# Side-chain preferences of a minibinder for a glutaredoxin domain-containing protein

The target is a glutaredoxin domain-containing protein from Rhodosorus marinus, and the sequence used may represent just one domain of it. The site centres on a helix in which charged residues surround a tyrosine and small nonpolar side chains, and extends into nearby loops.

Target sequence: MAARNTEMIFKDCLRESVVIFCTSSCNSTREVRYELAVAREGIPGVRKSTVVHLDRIRGGRALRKYLVETTNVKSGPIVFIDGKLVGSADEVKRLYRAGELRGMIAEAVRKSRLRRGHSSSVQYDSQLPIVSQDA

Starting design, a 74-residue minibinder: SGLTRRERYRRATREAVAHVRAARAQDRALGQPVNPPDDPEEMIDFIYVHNRYNGFAVTLEDAAAIFEEVLADE

Predicted starting complex, target first:
Amino acid sequence: MAARNTEMIFKDCLRESVVIFCTSSCNSTREVRYELAVAREGIPGVRKSTVVHLDRIRGGRALRKYLVETTNVKSGPIVFIDGKLVGSADEVKRLYRAGELRGMIAEAVRKSRLRRGHSSSVQYDSQLPIVSQDA
Amino acid sequence: SGLTRRERYRRATREAVAHVRAARAQDRALGQPVNPPDDPEEMIDFIYVHNRYNGFAVTLEDAAAIFEEVLADE
């Protein structure tokens, strides 16, 4: 029951084009947010990255455990683009420096628009007490 | 280029400030809610990381002061 509930919350988070699961106020997360912000600049229809603060939400410890178990990312932010694991800060930085990050975001935006043509629940975003989006 | 270190610092800071101003203006124009309102952590983080990536060892306190000047100009 609890594990299935966590998995459903996780899957609903991944409906967003770019998702960052993090513990608040770490430098690695600051770098990831910066790199994603630069990379997405000027993409038509792009939304801010969805930031899920695991230390600030109900069920965040269970979600953290689930993420570590399923992704093998043991420390730092856990980043998904287009519902696909990118990794933590080192992988995002590598993609940023390689100039690949923007194309990944643009493709995620295109695919997200197609998915949003079908009914989906937005109540899961309202169940996260603190969900910030990059401005 | 012939820019001094201080001139390069000011250039990096202007770039970060321009991004922050544009992002805030876009949020207002689109009517997007800020959650938390204003999201100062993101704006401060952007200034902080941008300057450090340009070779300047700014602190988060320095970045926060720069952001406060942006707010004061609005």

All structures and binding outcomes here are computational estimates, and none has been measured. Each variant is made from, and compared with, the incumbent, meaning the best design up to that point. Substitutions are always in the binder.

## Helix 2 and the target helix

V49→K is predicted to bind far worse than the starting design. Binder V49, in helix 2, nestles against target R30, E31 and Y34, and the lysine variant cannot be placed reliably on the target. A long, positive side chain probably fits poorly in a snug space beside an arginine.

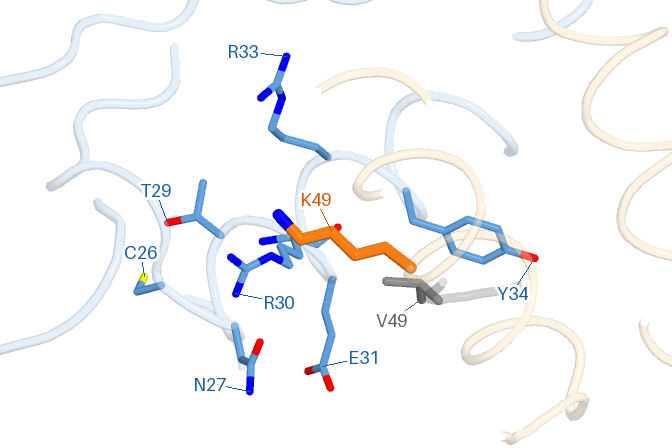
V49→K laid onto the earlier design's pose near target R30, E31 and Y34, with the old side chain gray, the new one orange and target residues blue. Throughout, dashed lines are the polar contacts of just the one model drawn; the text counts only contacts that most of the models share.

D45→N is predicted to be very harmful. Binder D45, a turn earlier in the helix, forms salt bridges with target R30 and R33. Asparagine has nearly the same shape and still touches and hydrogen-bonds to R30, but the salt bridges disappear and the binder shifts, suggesting that the negative charge matters.

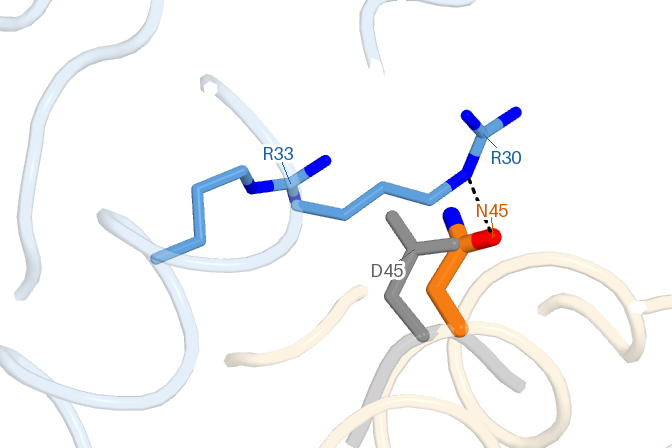
D45→N with target R30 and R33.

For H50→M, the prediction is much worse binding. Binder H50, also in helix 2, both rests against target Y34 and hydrogen-bonds to it. Methionine offers neither a ring nor a comparable polar group, which may be why no dependable arrangement of the complex emerges.

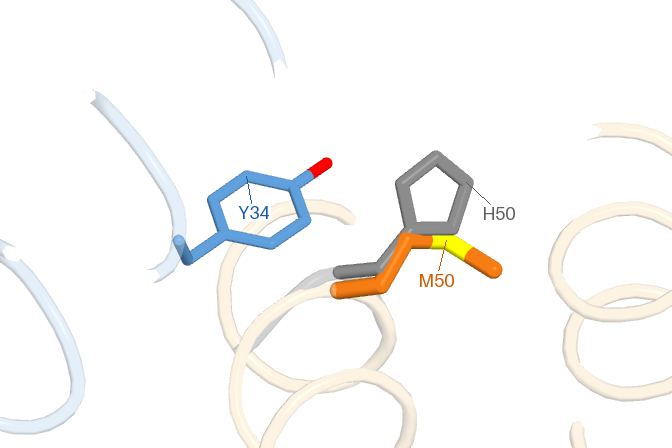
H50→M beside target Y34.

The charge reversal E42→R is also predicted to be highly harmful. Binder E42, early in helix 2, lies against target R33 and forms a salt bridge with target R40. The variant's placement is uncertain, but an arginine here would plausibly be repelled by both.

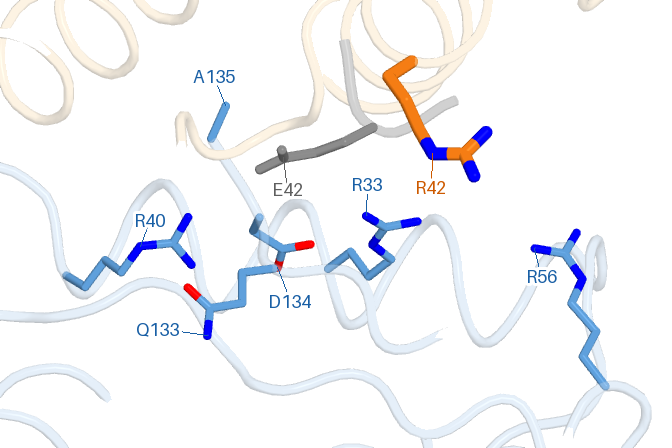
E42→R laid onto the earlier design's pose, with target residues including R33, R40 and R56.

With Y53→W, the design is predicted to bind far worse. Binder Y53, further along helix 2, contacts target E31, Y34 and E35 and hydrogen-bonds to target E35 and K93. Tryptophan is bulkier and lacks the hydroxyl, and either difference could explain why the variant finds no convincing fit.

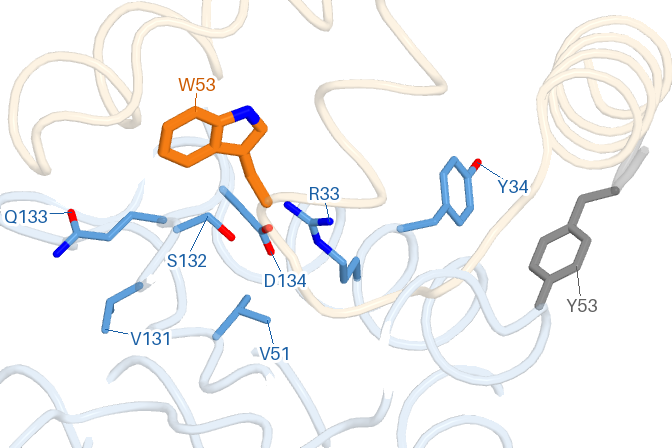
Y53→W laid onto the earlier design's pose, with target residues including R33, Y34 and Q133.

V49→A is predicted to do great harm. Alanine retains contact with target Y34 but no longer reaches target R30 or E31. The binder moves, and its E42 loses the salt bridge to target R40. Taken with the lysine result, this suggests that position 49 needs enough nonpolar bulk to fill its space.

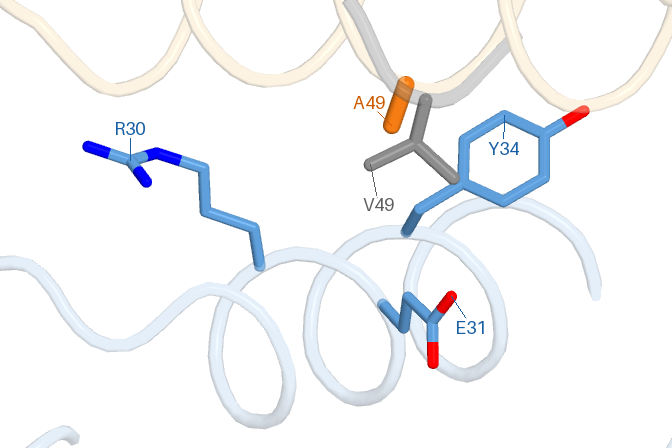
V49→A with target R30, E31 and Y34.

Much worse binding is predicted for H50→Y. The new ring still leans on target Y34, but the hydrogen bond is gone and the pose changes. Since methionine also fares badly, histidine's compact ring and precisely placed nitrogens appear to suit this spot better than bulk or aromaticity alone.

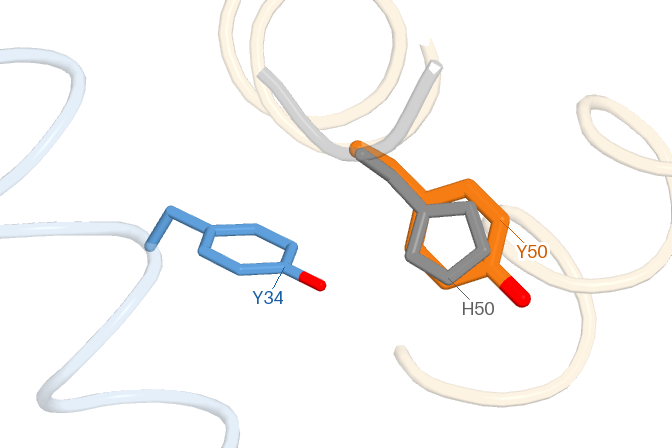
H50→Y beside target Y34.

D45→Q is predicted to bind worse, so the starting design remains the incumbent. Glutamine stays against target R30 without the salt bridges to target R30 and R33, and the binder again shifts. Both neutral amides thus point to a need for charge, although the contacts do not explain why glutamine costs less than asparagine.

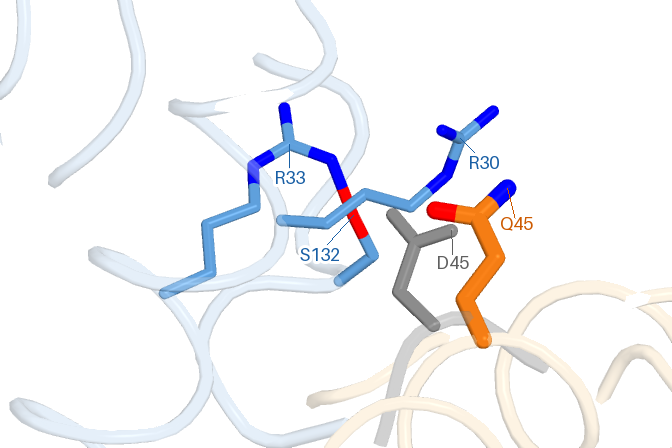
D45→Q with target R30, R33 and S132.

## Helix 1 and the edge of the site

A23→K is predicted to be helpful, and the variant becomes the incumbent. Binder A23, in helix 1, has no consistent contact with the target, whereas lysine just reaches the oppositely charged target E41. The pose shifts: binder N35 gains a hydrogen bond to target R40, and binder D38 a salt bridge to target K48. Meanwhile, the salt bridges from binder D39 to target R33 and from binder E41 to target R56 are lost. The benefit may owe more to this resettling than to the lysine's own light contact.

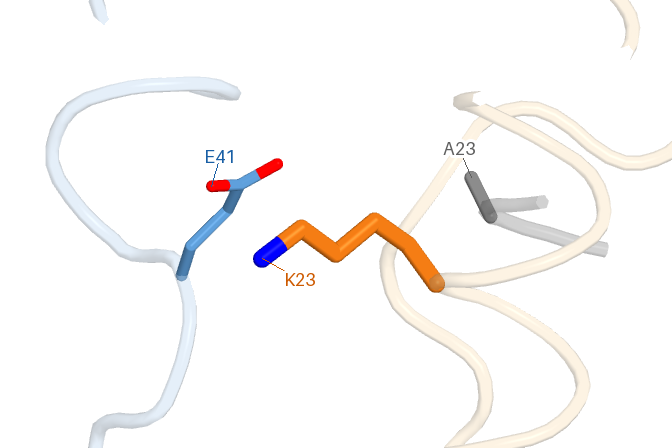
A23→K near target E41, with the old binder laid onto the new pose.

Added to this incumbent, Q26→R is predicted to bind far worse. Binder Q26, in helix 1, has no steady partner, and arginine gains a salt bridge with target E41. However, the binder moves, its K23 comes close to the like-charged target K48, and its D38 and E42 lose their salt bridges to that lysine. The new ion pair seems to come at the expense of more useful ones.

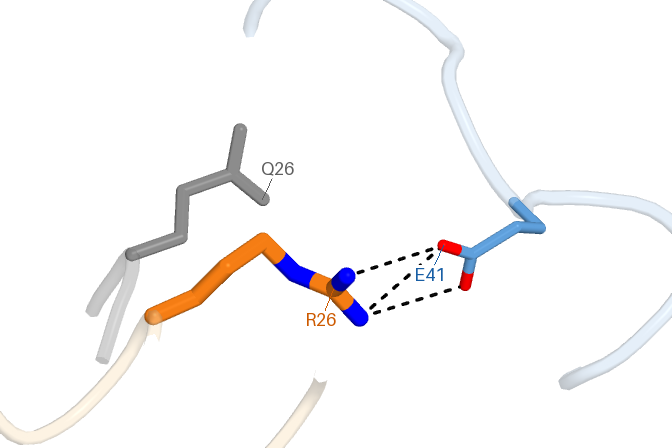
Q26→R near target E41, with the old binder laid onto the new pose.

## Helices 2 and 3 beside the target's basic residues

Y48→F is predicted to be very harmful. Binder Y48, in helix 2, only grazes target R30 in the incumbent, yet removing its hydroxyl leaves the complex without a reliable pose. So light a contact does not explain the size of the loss.

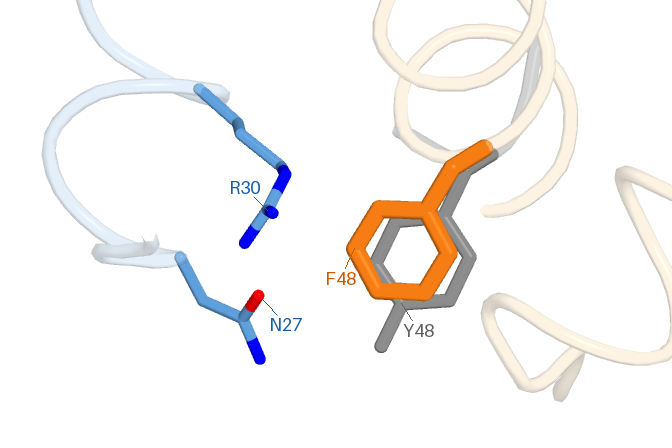
Y48→F with target N27 and R30.

The E42→L variant is predicted to bind much worse. In the incumbent's pose, binder E42 forms a salt bridge with target K48 and a hydrogen bond to the backbone of target A135, despite lying near the acidic target D134. Leucine can make neither interaction and merely brushes target R33 as the binder shifts. Together with the arginine result, this suggests that an acidic side chain suits position 42 in either pose.

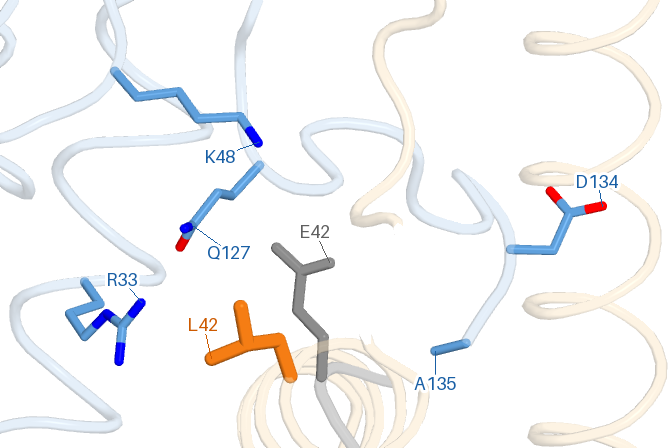
E42→L with target residues including R33, K48, D134 and A135.

Worse binding is predicted for L60→E. Binder L60, in helix 3, lightly contacts target R30, and glutamate turns this into a salt bridge. Among other changes, target R33 gains a salt bridge with binder E42 but loses the one with binder D45. The extra acid may disturb the existing charge pairing more than it adds to it.

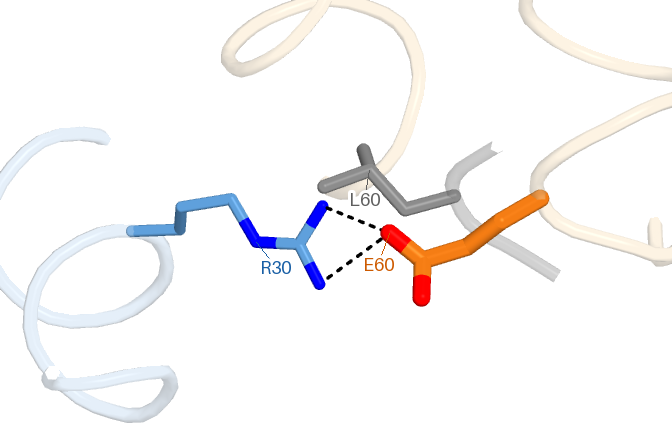
L60→E beside target R30.

## The connecting loop and helix 1

P36→A is predicted to bind better, making A23→K + P36→A the incumbent. Position 36 lies in the loop between binder helices 1 and 2, where proline and alanine alike only skim target K48 and A135. Nearby, binder P33 gains contact with target R47, while binder N35 loses a hydrogen bond to target R40. Lifting proline's backbone constraint may let the loop settle more comfortably against the target.

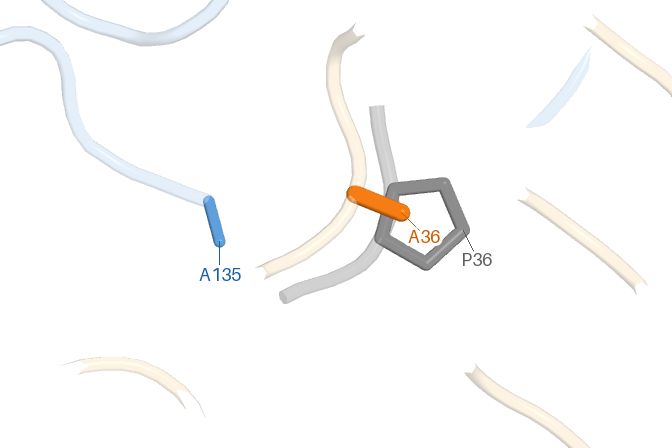
P36→A beside target A135.

H19→W is predicted to be highly harmful. Binder H19, in helix 1, scarcely reaches target E41, while tryptophan lies against both V38 and E41 of the target. Some polar contacts appear elsewhere, but binder P33 parts from target G45 and R47, and binder P37 from target A135. The large ring probably gains its contact at the cost of the loop's fit.

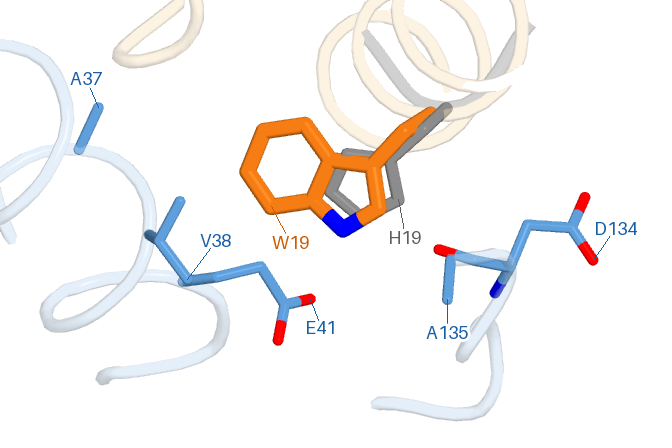
H19→W with target residues including V38, E41 and A135, with the old binder laid onto the new pose.

Q26→R, now made on the A23→K + P36→A incumbent, is predicted to be harmless, with binding about unchanged, and is not carried forward. Neither glutamine nor arginine holds a lasting target contact here. The contrast with the earlier arginine variant, which paired with target E41 in a shifted pose, suggests that this substitution's effect depends on the rest of the binder.

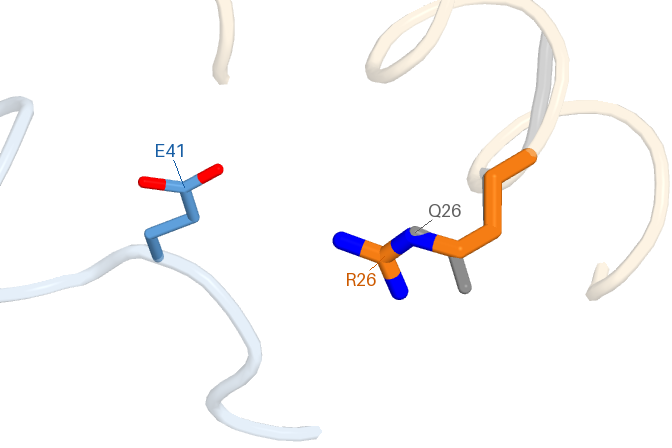
Q26→R with target E41.

## The interface as a whole

The best design overall is A23→K + P36→A. It is predicted to bind far better than the starting design, and its interface is modelled with confidence.

Final sequence: SGLTRRERYRRATREAVAHVRAKRAQDRALGQPVNAPDDPEEMIDFIYVHNRYNGFAVTLEDAAAIFEEVLADE

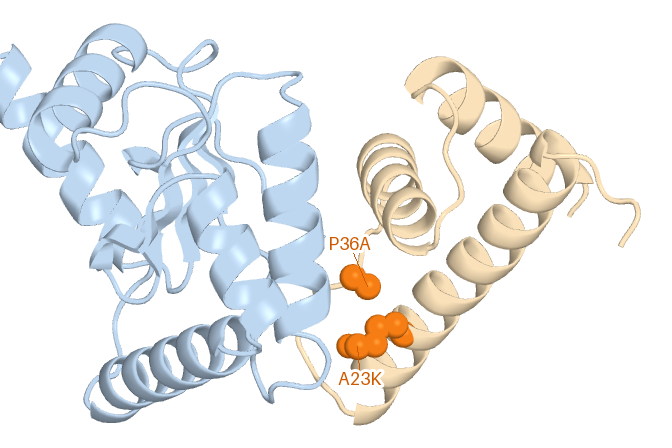
The final complex, with the target pale blue, the binder pale orange and the side chains introduced by A23→K + P36→A as orange spheres.

Against this target, the predictions favor an interface carried by binder helix 2. They prefer acidic side chains at position 45, facing target R30 and R33, and at position 42, facing target K48. Around target Y34, they prefer a compact, nonpolar valine at 49, a hydrogen-bonding histidine at 50, and a tyrosine at 53 that also bonds to target E35 and K93. Tyrosine is favored over phenylalanine at 48. Binder F46 covers target Y34, A37 and V38, although no variant tests it.

At the edge of the site, the predictions favor lysine at 23, near target E41, and alanine at 36, within a binder loop that runs along target P44 to K48. They disfavor neutralizing or reversing the acids at 42 and 45, shrinking or charging position 49, and removing the polar groups of the helix 2 rings. They also caution against adding peripheral bulk or salt bridges, as at 19, 26 and 60, when the new contact displaces established ones.